Minibinder design against a RelE/ParE family toxin

The target was a type II toxin-antitoxin system RelE/ParE family toxin from Bacteroidia.

Target sequence: MRYKVKWTLSAQNDFDLITDYLLENWSDSVLQKFIEITEASIQQIIRFPTLFPIIYKKERVRKCVLTKQNTLYYKIKDSEIQILRIFDTRLNPSKLQF

Starting minibinder sequence: MKKSKEEKKKEKKEEYAKVVRAARAELLALYNEKKIKLDPSELFFLINIFDSNIENYDEEDEEDVMKSIGEVFKFLLSQ

Predicted structure:
């Protein structure tokens, strides 16, 4: 069974803010590395959707560490993998909301 | 002689942790014996996932996690 990946508006906004930050403050190669890591990690989530631990039990949200600075949060609902948030400790150390 | 609900939950968590630690040890053994294709960064990625699952035990998710761990080994050994 194959899962469809769906990005929430919050997750897309998180991703856009991180990529803008990397391009503006680092380089295109750092940006491309982040994009590649994110894509590879999502492919691992698709392959092994329940391998990553639940960190918020009530919401059934799972945590996937992307880099030292970036963590992806997702949940499984029906046949979808829903990307909920991508946090960057440099940009947004604030409260996690889903 | 009846165990409390809390004692049963603690026992399940400890048994789960033992199984995940055994899987972690097996992964390292296969890697060190060069029986699987895995670079060091991929190894550390998997080790961190196993450690995180020990730290974040969820009784309702236990079966799905164990199944996923089995699928990982099946994939690695089929390469």
């Amino acid at each position: 069974m194959r899962y469809k990946v769906k990005w929430t508006l919050s997750a897309q906004n998180d991703f856009d803010l991180i990529t803008d930050y990397l391009l503006e403050n680092w380089s295109d190669s750092v940006l491309q590395k982040f994009i590649e890591i994110t894509e590879a990690s999502i492919q691992q989530i698709i392959r092994f959707p329940t391998l990553f631990p639940i960190i918020y039990k009530k919401e059934r949200v799972r945590k996937c560490v992307l880099t030292k600075q970036n963590t992806l949060y997702y949940k499984i609902k029906d046949s979808e993998i829903q990307i909920l948030r991508i946090f960057d400790t440099r940009l947004n150390p604030s409260k996690l909301q889903f | 002689m009846k165990k409390s609900k809390e004692e049963k939950k603690k026992e399940k968590k400890e048994e789960y942790a033992k199984v995940v630690r055994a899987a972690r040890a097996e992964l390292l053994a296969l890697y060190n014996e060069k029986k699987i294709k895995l670079d060091p960064s991929e190894l550390f990625f998997l080790i961190n996932i196993f450690d995180s699952n020990i730290e974040n035990y969820d009784e309702e998710d236990e079966e799905d996690v164990m199944k996923s761990i089995g699928e990982v080994f099946k994939f690695l050994l089929s390469q």

Every structure and binding effect described here was a computational prediction, not a measurement.

Round 1. Against the target, D58T made for a worse predicted binder than the starting design. Asp58, in a binder loop, had formed a salt bridge with target Arg60. Threonine has no charge to pair with arginine, which probably accounted for the loss, although the variant could not be placed reliably enough to read its new contacts. The starting design remained the running best.

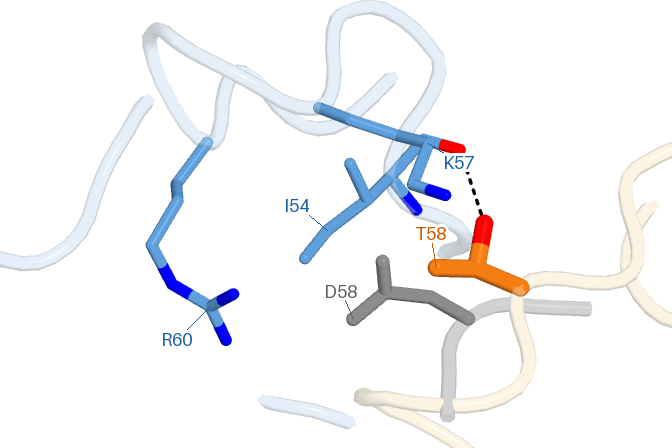
D58T is shown with target Ile54, Lys57 and Arg60, with the old side chain in gray, the new one in orange and the target's residues in blue. The close-ups each come from a single predicted structure, whose polar contacts are dashed; the text follows the consensus of the predictions, so the two can differ.

Round 2. E60P was predicted to bind more loosely than the running best. Glu60, in binder helix 3, had also made a salt bridge with target Arg60, and the variant had no dependable binding position. Proline removes the negative charge and restricts the backbone, and either effect could have been responsible. The edit was dropped.

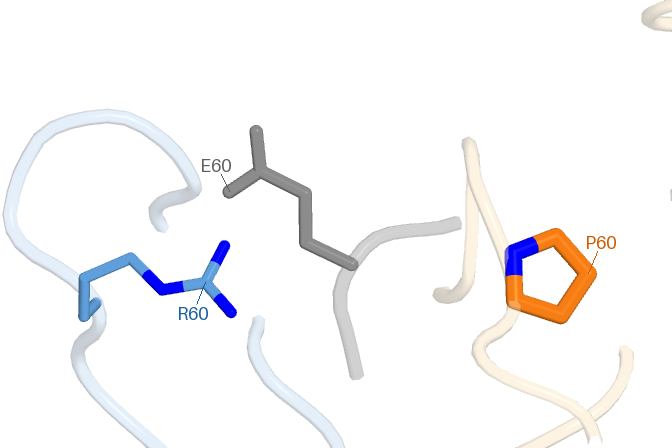
E60P is shown near target Arg60, with the variant laid onto the earlier design's pose.

Round 3. N56A+D58S+D64E was annotated as lowering predicted affinity. In the binder loop, Asn56 had rested against target Ile55 and Asp58 had paired with target Arg60. Asp64 in helix 3 had lain against target Thr50, with a backbone hydrogen bond to it. The new contacts were uncertain. Losing the charge at position 58 again was a plausible cost, but the effects of the three edits could not be separated, and none was kept.

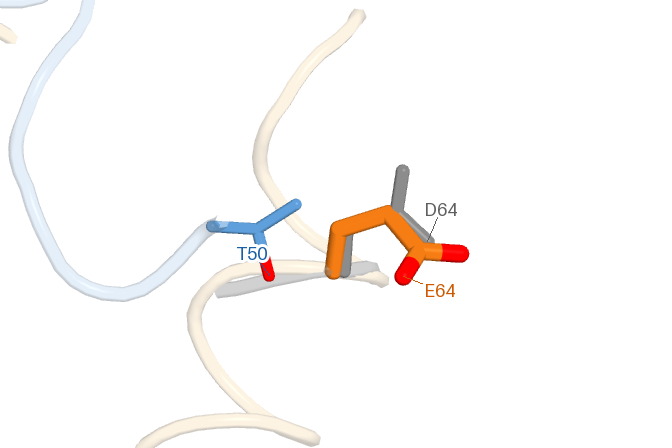
D64E is shown beside target Thr50, with the variant superimposed on the earlier design's pose.

Round 4. The computed verdict on S68G was detrimental. Ser68 in binder helix 3 had hydrogen-bonded to target Thr50 and sat against target Leu51, whereas the glycine variant did not settle convincingly on the target. Glycine offers the leucine no side chain and tends to destabilize helices, so lost packing or a more flexible helix may have been the cause. Ser68 was retained.

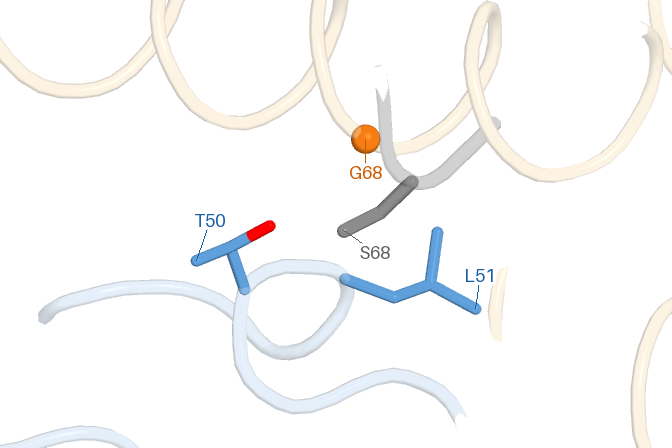
S68G is shown with target Thr50 and Leu51.

Round 5. Predicted affinity following F50N+I69V+V72L turned out lower. Binder Phe50 in helix 2 and Ile69 in helix 3 had only grazed target Leu51, while Val72 in helix 3 had nestled against target Phe48 and Leu51. No trustworthy arrangement emerged for the variant. The edits might have disturbed either the binder's own packing or its fit to this hydrophobic patch, but none could be singled out. The running best stayed as it was.

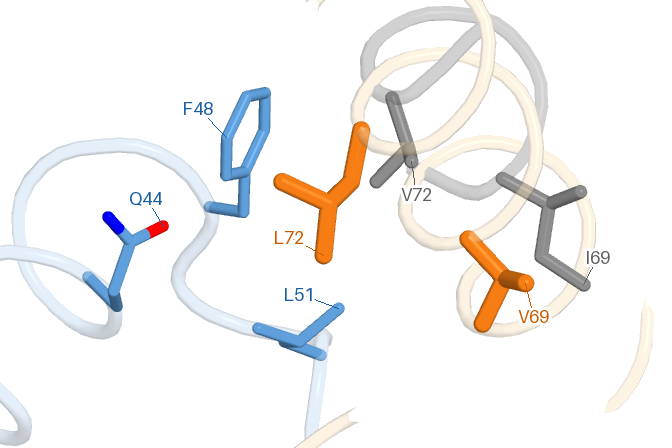
V72L and I69V are shown with target Gln44, Phe48 and Leu51.

Round 6. Against the target, I49T+F73I+F75Y made for a better predicted binder. In binder helix 2, Thr49 kept the contacts that isoleucine had made with target Leu51 and Phe52. In helix 3, position 73 had no consistent contact with the target before or after, while Tyr75 kept phenylalanine's contact with target Arg47 and added one with Phe48. The unedited binder Phe45 also came to rest against target Cys64. The broader packing may have helped, though no single edit could be credited. All three were carried into the new running best.

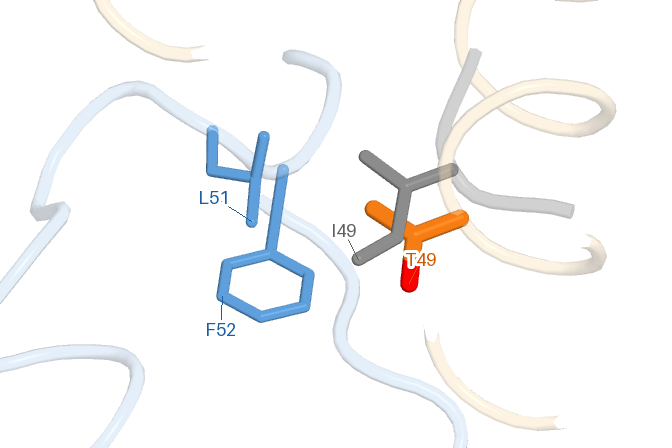
I49T is shown with target Leu51 and Phe52.

Round 7. D61N was expected to bind more loosely than the running best. Asp61 in binder helix 3 had packed against target Ile54 and formed a salt bridge with target Arg62. Asn61 preserved the packing but met the arginine with a hydrogen bond instead. Because the two side chains are nearly the same shape, the result suggested that the negative charge itself mattered here. Asp61 was kept.

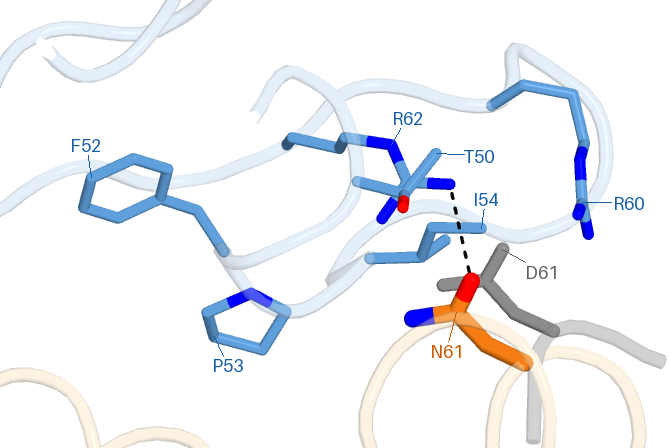
D61N is shown among target Thr50, Phe52, Pro53, Ile54, Arg60 and Arg62.

Round 8. N53T was classed as affinity-lowering in the prediction. Asn53 in binder helix 2 had hydrogen-bonded to the backbone of target Leu51 and lain against target Pro53. Threonine only brushed those residues, and neighbouring binder Ser52 lost its own contact with Pro53. The shorter, branched side chain apparently fitted this spot less well than the amide, and the edit was discarded.

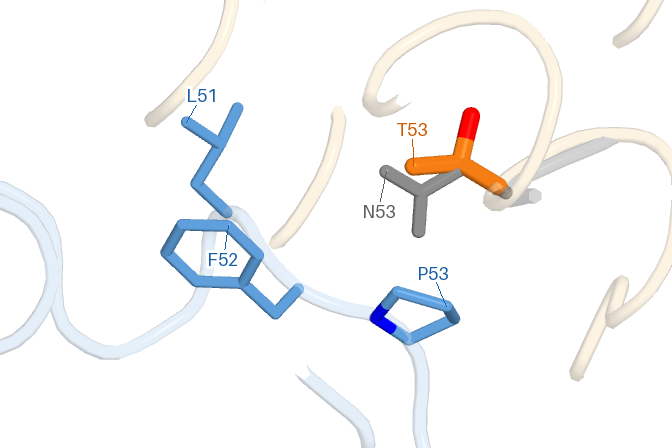
N53T is shown with target Leu51, Phe52 and Pro53.

Round 9. For S52T+D64V+I69T, the computed verdict was strongly detrimental. Binder Ser52 in helix 2 had contacted target Pro53. In helix 3, Asp64 had engaged target Thr50 and Ile69 had lightly touched target Leu51. The variant's placement was too uncertain to interpret. Threonine and valine branch close to the backbone, which helices often accommodate poorly, and position 69 also lost hydrophobic bulk. Any of these changes could have contributed, and all were set aside.

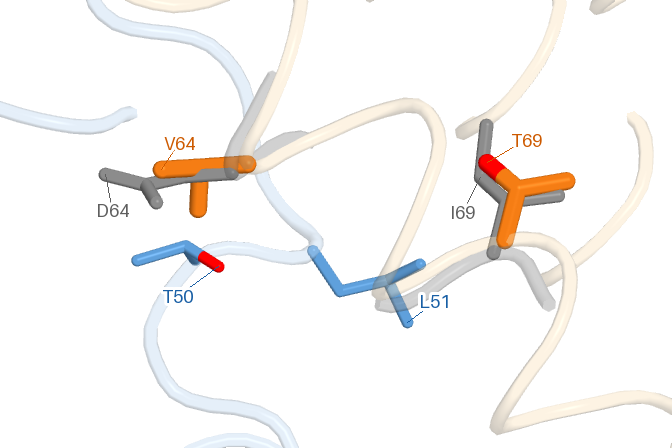
D64V and I69T are shown with target Thr50 and Leu51, with the variant overlaid on the earlier design's pose.

Round 10. Predicted affinity following S68A turned out higher. Ala68 in binder helix 3 gave up serine's hydrogen bond to target Thr50 but stayed against target Leu51. That bond therefore seemed dispensable, and glycine's poor result in round 4 more likely reflected lost packing or helix stability. Alanine supplies a small nonpolar surface for the leucine and favors a helix. The variant became the running best.

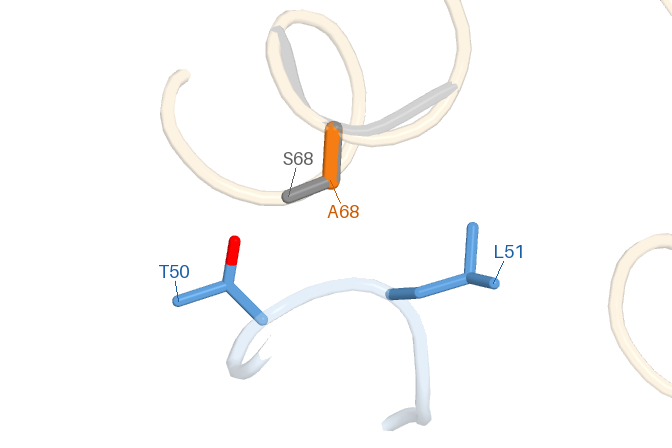
S68A is shown with target Thr50 and Leu51.

Round 11. Against the target, N53G+N56D+D64E made for a far worse predicted binder. Binder Asn53 had bonded to the backbone of target Leu51 and touched Pro53, the binder loop's Asn56 had rested on target Pro53 and Ile55, and binder Asp64 had engaged target Thr50. No reliable complex was obtained afterwards. Removing the side chain at 53, putting a charge beside nonpolar residues at 56 and lengthening the acid at 64 were all possible causes. None of the edits was carried forward.

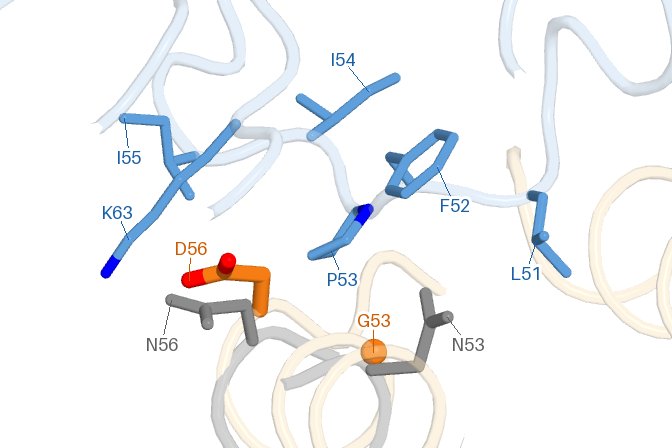
N56D and N53G are shown with target Leu51, Phe52, Pro53, Ile54, Ile55 and Lys63, with the variant laid onto the earlier design's pose.

Round 12. F45K was predicted to bind more tightly than the running best. Phe45 in binder helix 2 had packed against target Ser41, Gln44, Phe52 and Cys64, whereas Lys45 made only glancing contact with target Ile37, Ser41 and Leu66. The contacts did not explain the improvement, since the new side chain packed less than the old one. The edit joined the running best.

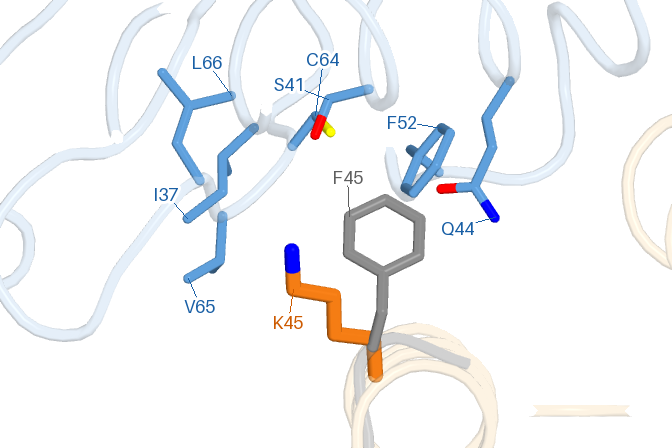
F45K is shown among target Ile37, Ser41, Gln44, Phe52, Cys64, Val65 and Leu66.

Round 13. V72K was annotated as enhancing predicted affinity. Lys72 in binder helix 3 kept valine's packing against target Phe48 and Leu51 and added a hydrogen bond to target Gln44. Elsewhere, binder Lys45 gained a hydrogen bond to the backbone of target Leu66, and binder Asn56 lost its contact with target Pro53. Lysine probably suited position 72 because its carbon chain could cover the hydrophobic patch while its amino group reached a polar partner. This variant became the running best.

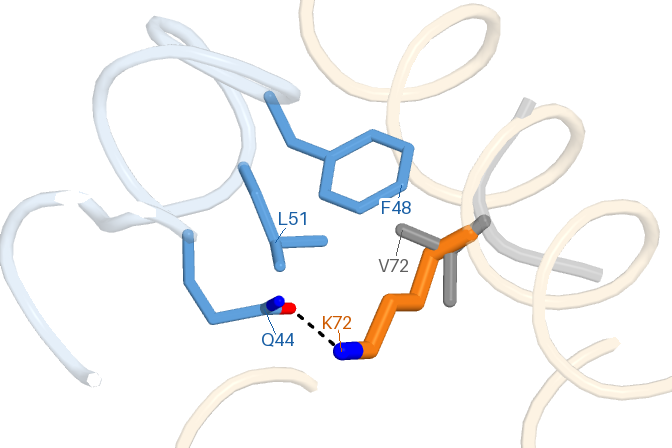
V72K is shown with target Gln44, Phe48 and Leu51.

Round 14. The computed effect of V65T was inconsequential. Val65 in binder helix 3 had only skimmed target Thr50 and Arg62, and the similarly shaped threonine formed a hydrogen bond to the backbone of Thr50. The new bond brought no clear benefit, perhaps because a hydroxyl must give up bonds to water when it enters an interface. The running best kept valine.

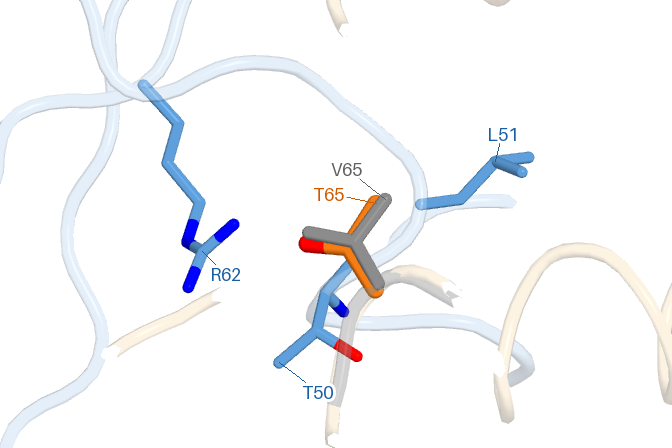
V65T is shown with target Thr50, Leu51 and Arg62.

Round 15. Predicted affinity following N53S turned out about the same. Binder Ser53 lacked asparagine's hydrogen bond to the backbone of target Leu51 and only lightly touched Leu51 and Pro53. Binder Thr49 also lost its contact with target Leu51, as did binder Ser52 with target Pro53. The contacts did not explain why these losses were tolerated when similar ones with threonine, in an earlier design, were not. The hydrogen bond appeared not to be essential in this design, but the edit offered no gain and Asn53 stayed.

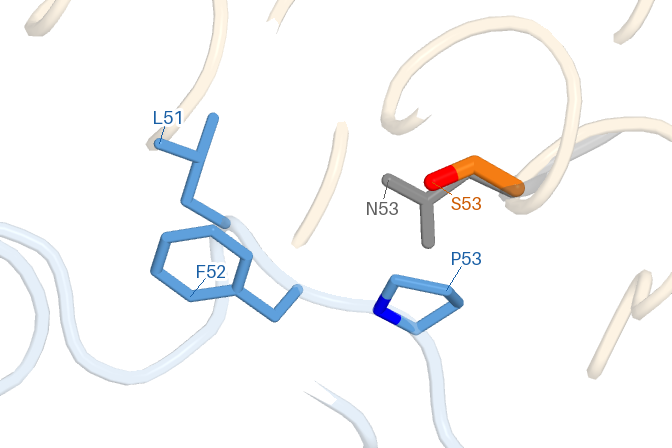
N53S is shown with target Leu51, Phe52 and Pro53.

Round 16. Against the target, N53D made for a far worse predicted binder. Binder Asn53 had bonded to the backbone of target Leu51 and rested on Pro53, but the aspartate variant could not be positioned with any certainty. Since serine had done without the bond, its loss alone was an unlikely explanation. More plausibly, a negative charge was poorly tolerated next to a backbone carbonyl and nonpolar side chains. The edit was rejected.

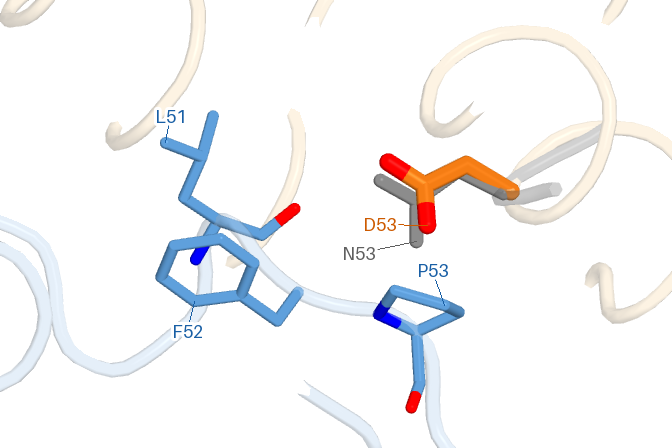
N53D is shown with target Leu51, Phe52 and Pro53, with the variant superimposed on the earlier design's pose.

Round 17. S41G was expected to bind about on par with the running best. Position 41 in binder helix 2 made no lasting contact with the target as either serine or glycine, which probably explained why the swap mattered so little. The edit was not adopted.

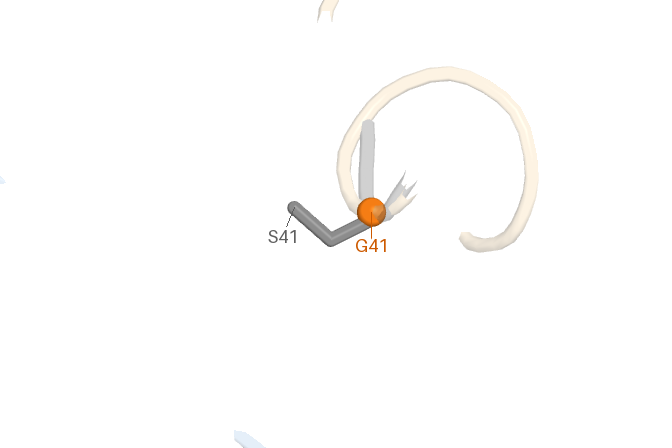
S41G is shown alone, with no target residue close enough to be drawn.

The overall best was the design from round 13, carrying F45K+I49T+S68A+V72K+F73I+F75Y. It was predicted to bind far better than the starting design, and its interface was modelled with confidence.

Final sequence: MKKSKEEKKKEKKEEYAKVVRAARAELLALYNEKKIKLDPSELFKLINTFDSNIENYDEEDEEDVMKAIGEKIKYLLSQ

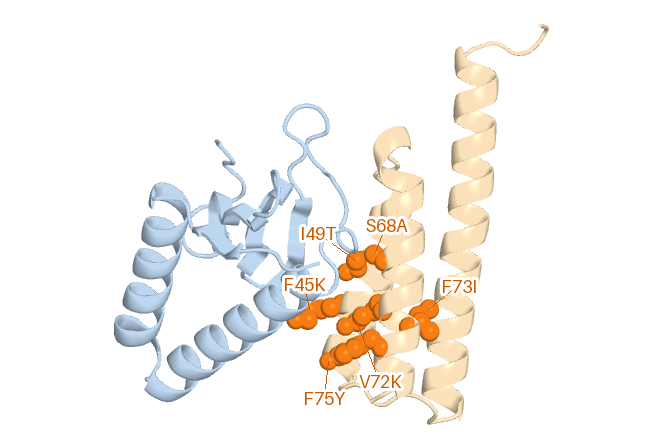
The whole final complex is shown with the target in pale blue, the binder in pale orange and the side chains that differ from the start as orange spheres.

The predictions favored a binder that covered the target loop from Phe48 to Ile54 and paired acids with the arginines nearby. On binder helix 3, the preferred residues were a small, helix-forming alanine at 68 against target Leu51 and a lysine at 72 that lay across target Phe48 and Leu51 while bonding to Gln44. Binder Glu71 and the aromatic Tyr75 also covered target Phe48, with Tyr75 reaching Arg47, and Thr49 on helix 2 met target Leu51 and Phe52. Thr49 and Tyr75 arrived together with Ile73, so their individual value remained unknown. Lysine was preferred to phenylalanine at binder position 45 for unclear reasons, and it ended up against target Val65 and bonded to the backbone of Leu66.

The predictions also favored aspartates at binder positions 58 and 61, facing target Arg60 and Arg62, and a neutral, polar asparagine or serine at binder position 53. Binder Ser52 against target Pro53, binder Asp64 against target Thr50 and a backbone hydrogen bond from binder Tyr57 to target Lys57 completed the final interface. The binder changes to avoid, as modelled, were removing the charge at 58 or 61, proline at 60, glycine at 68, and threonine or especially aspartate at 53. Hydrogen bonds alone were a poor guide to predicted affinity, since adding one at binder position 65 changed little and giving one up at 68 came with an improvement.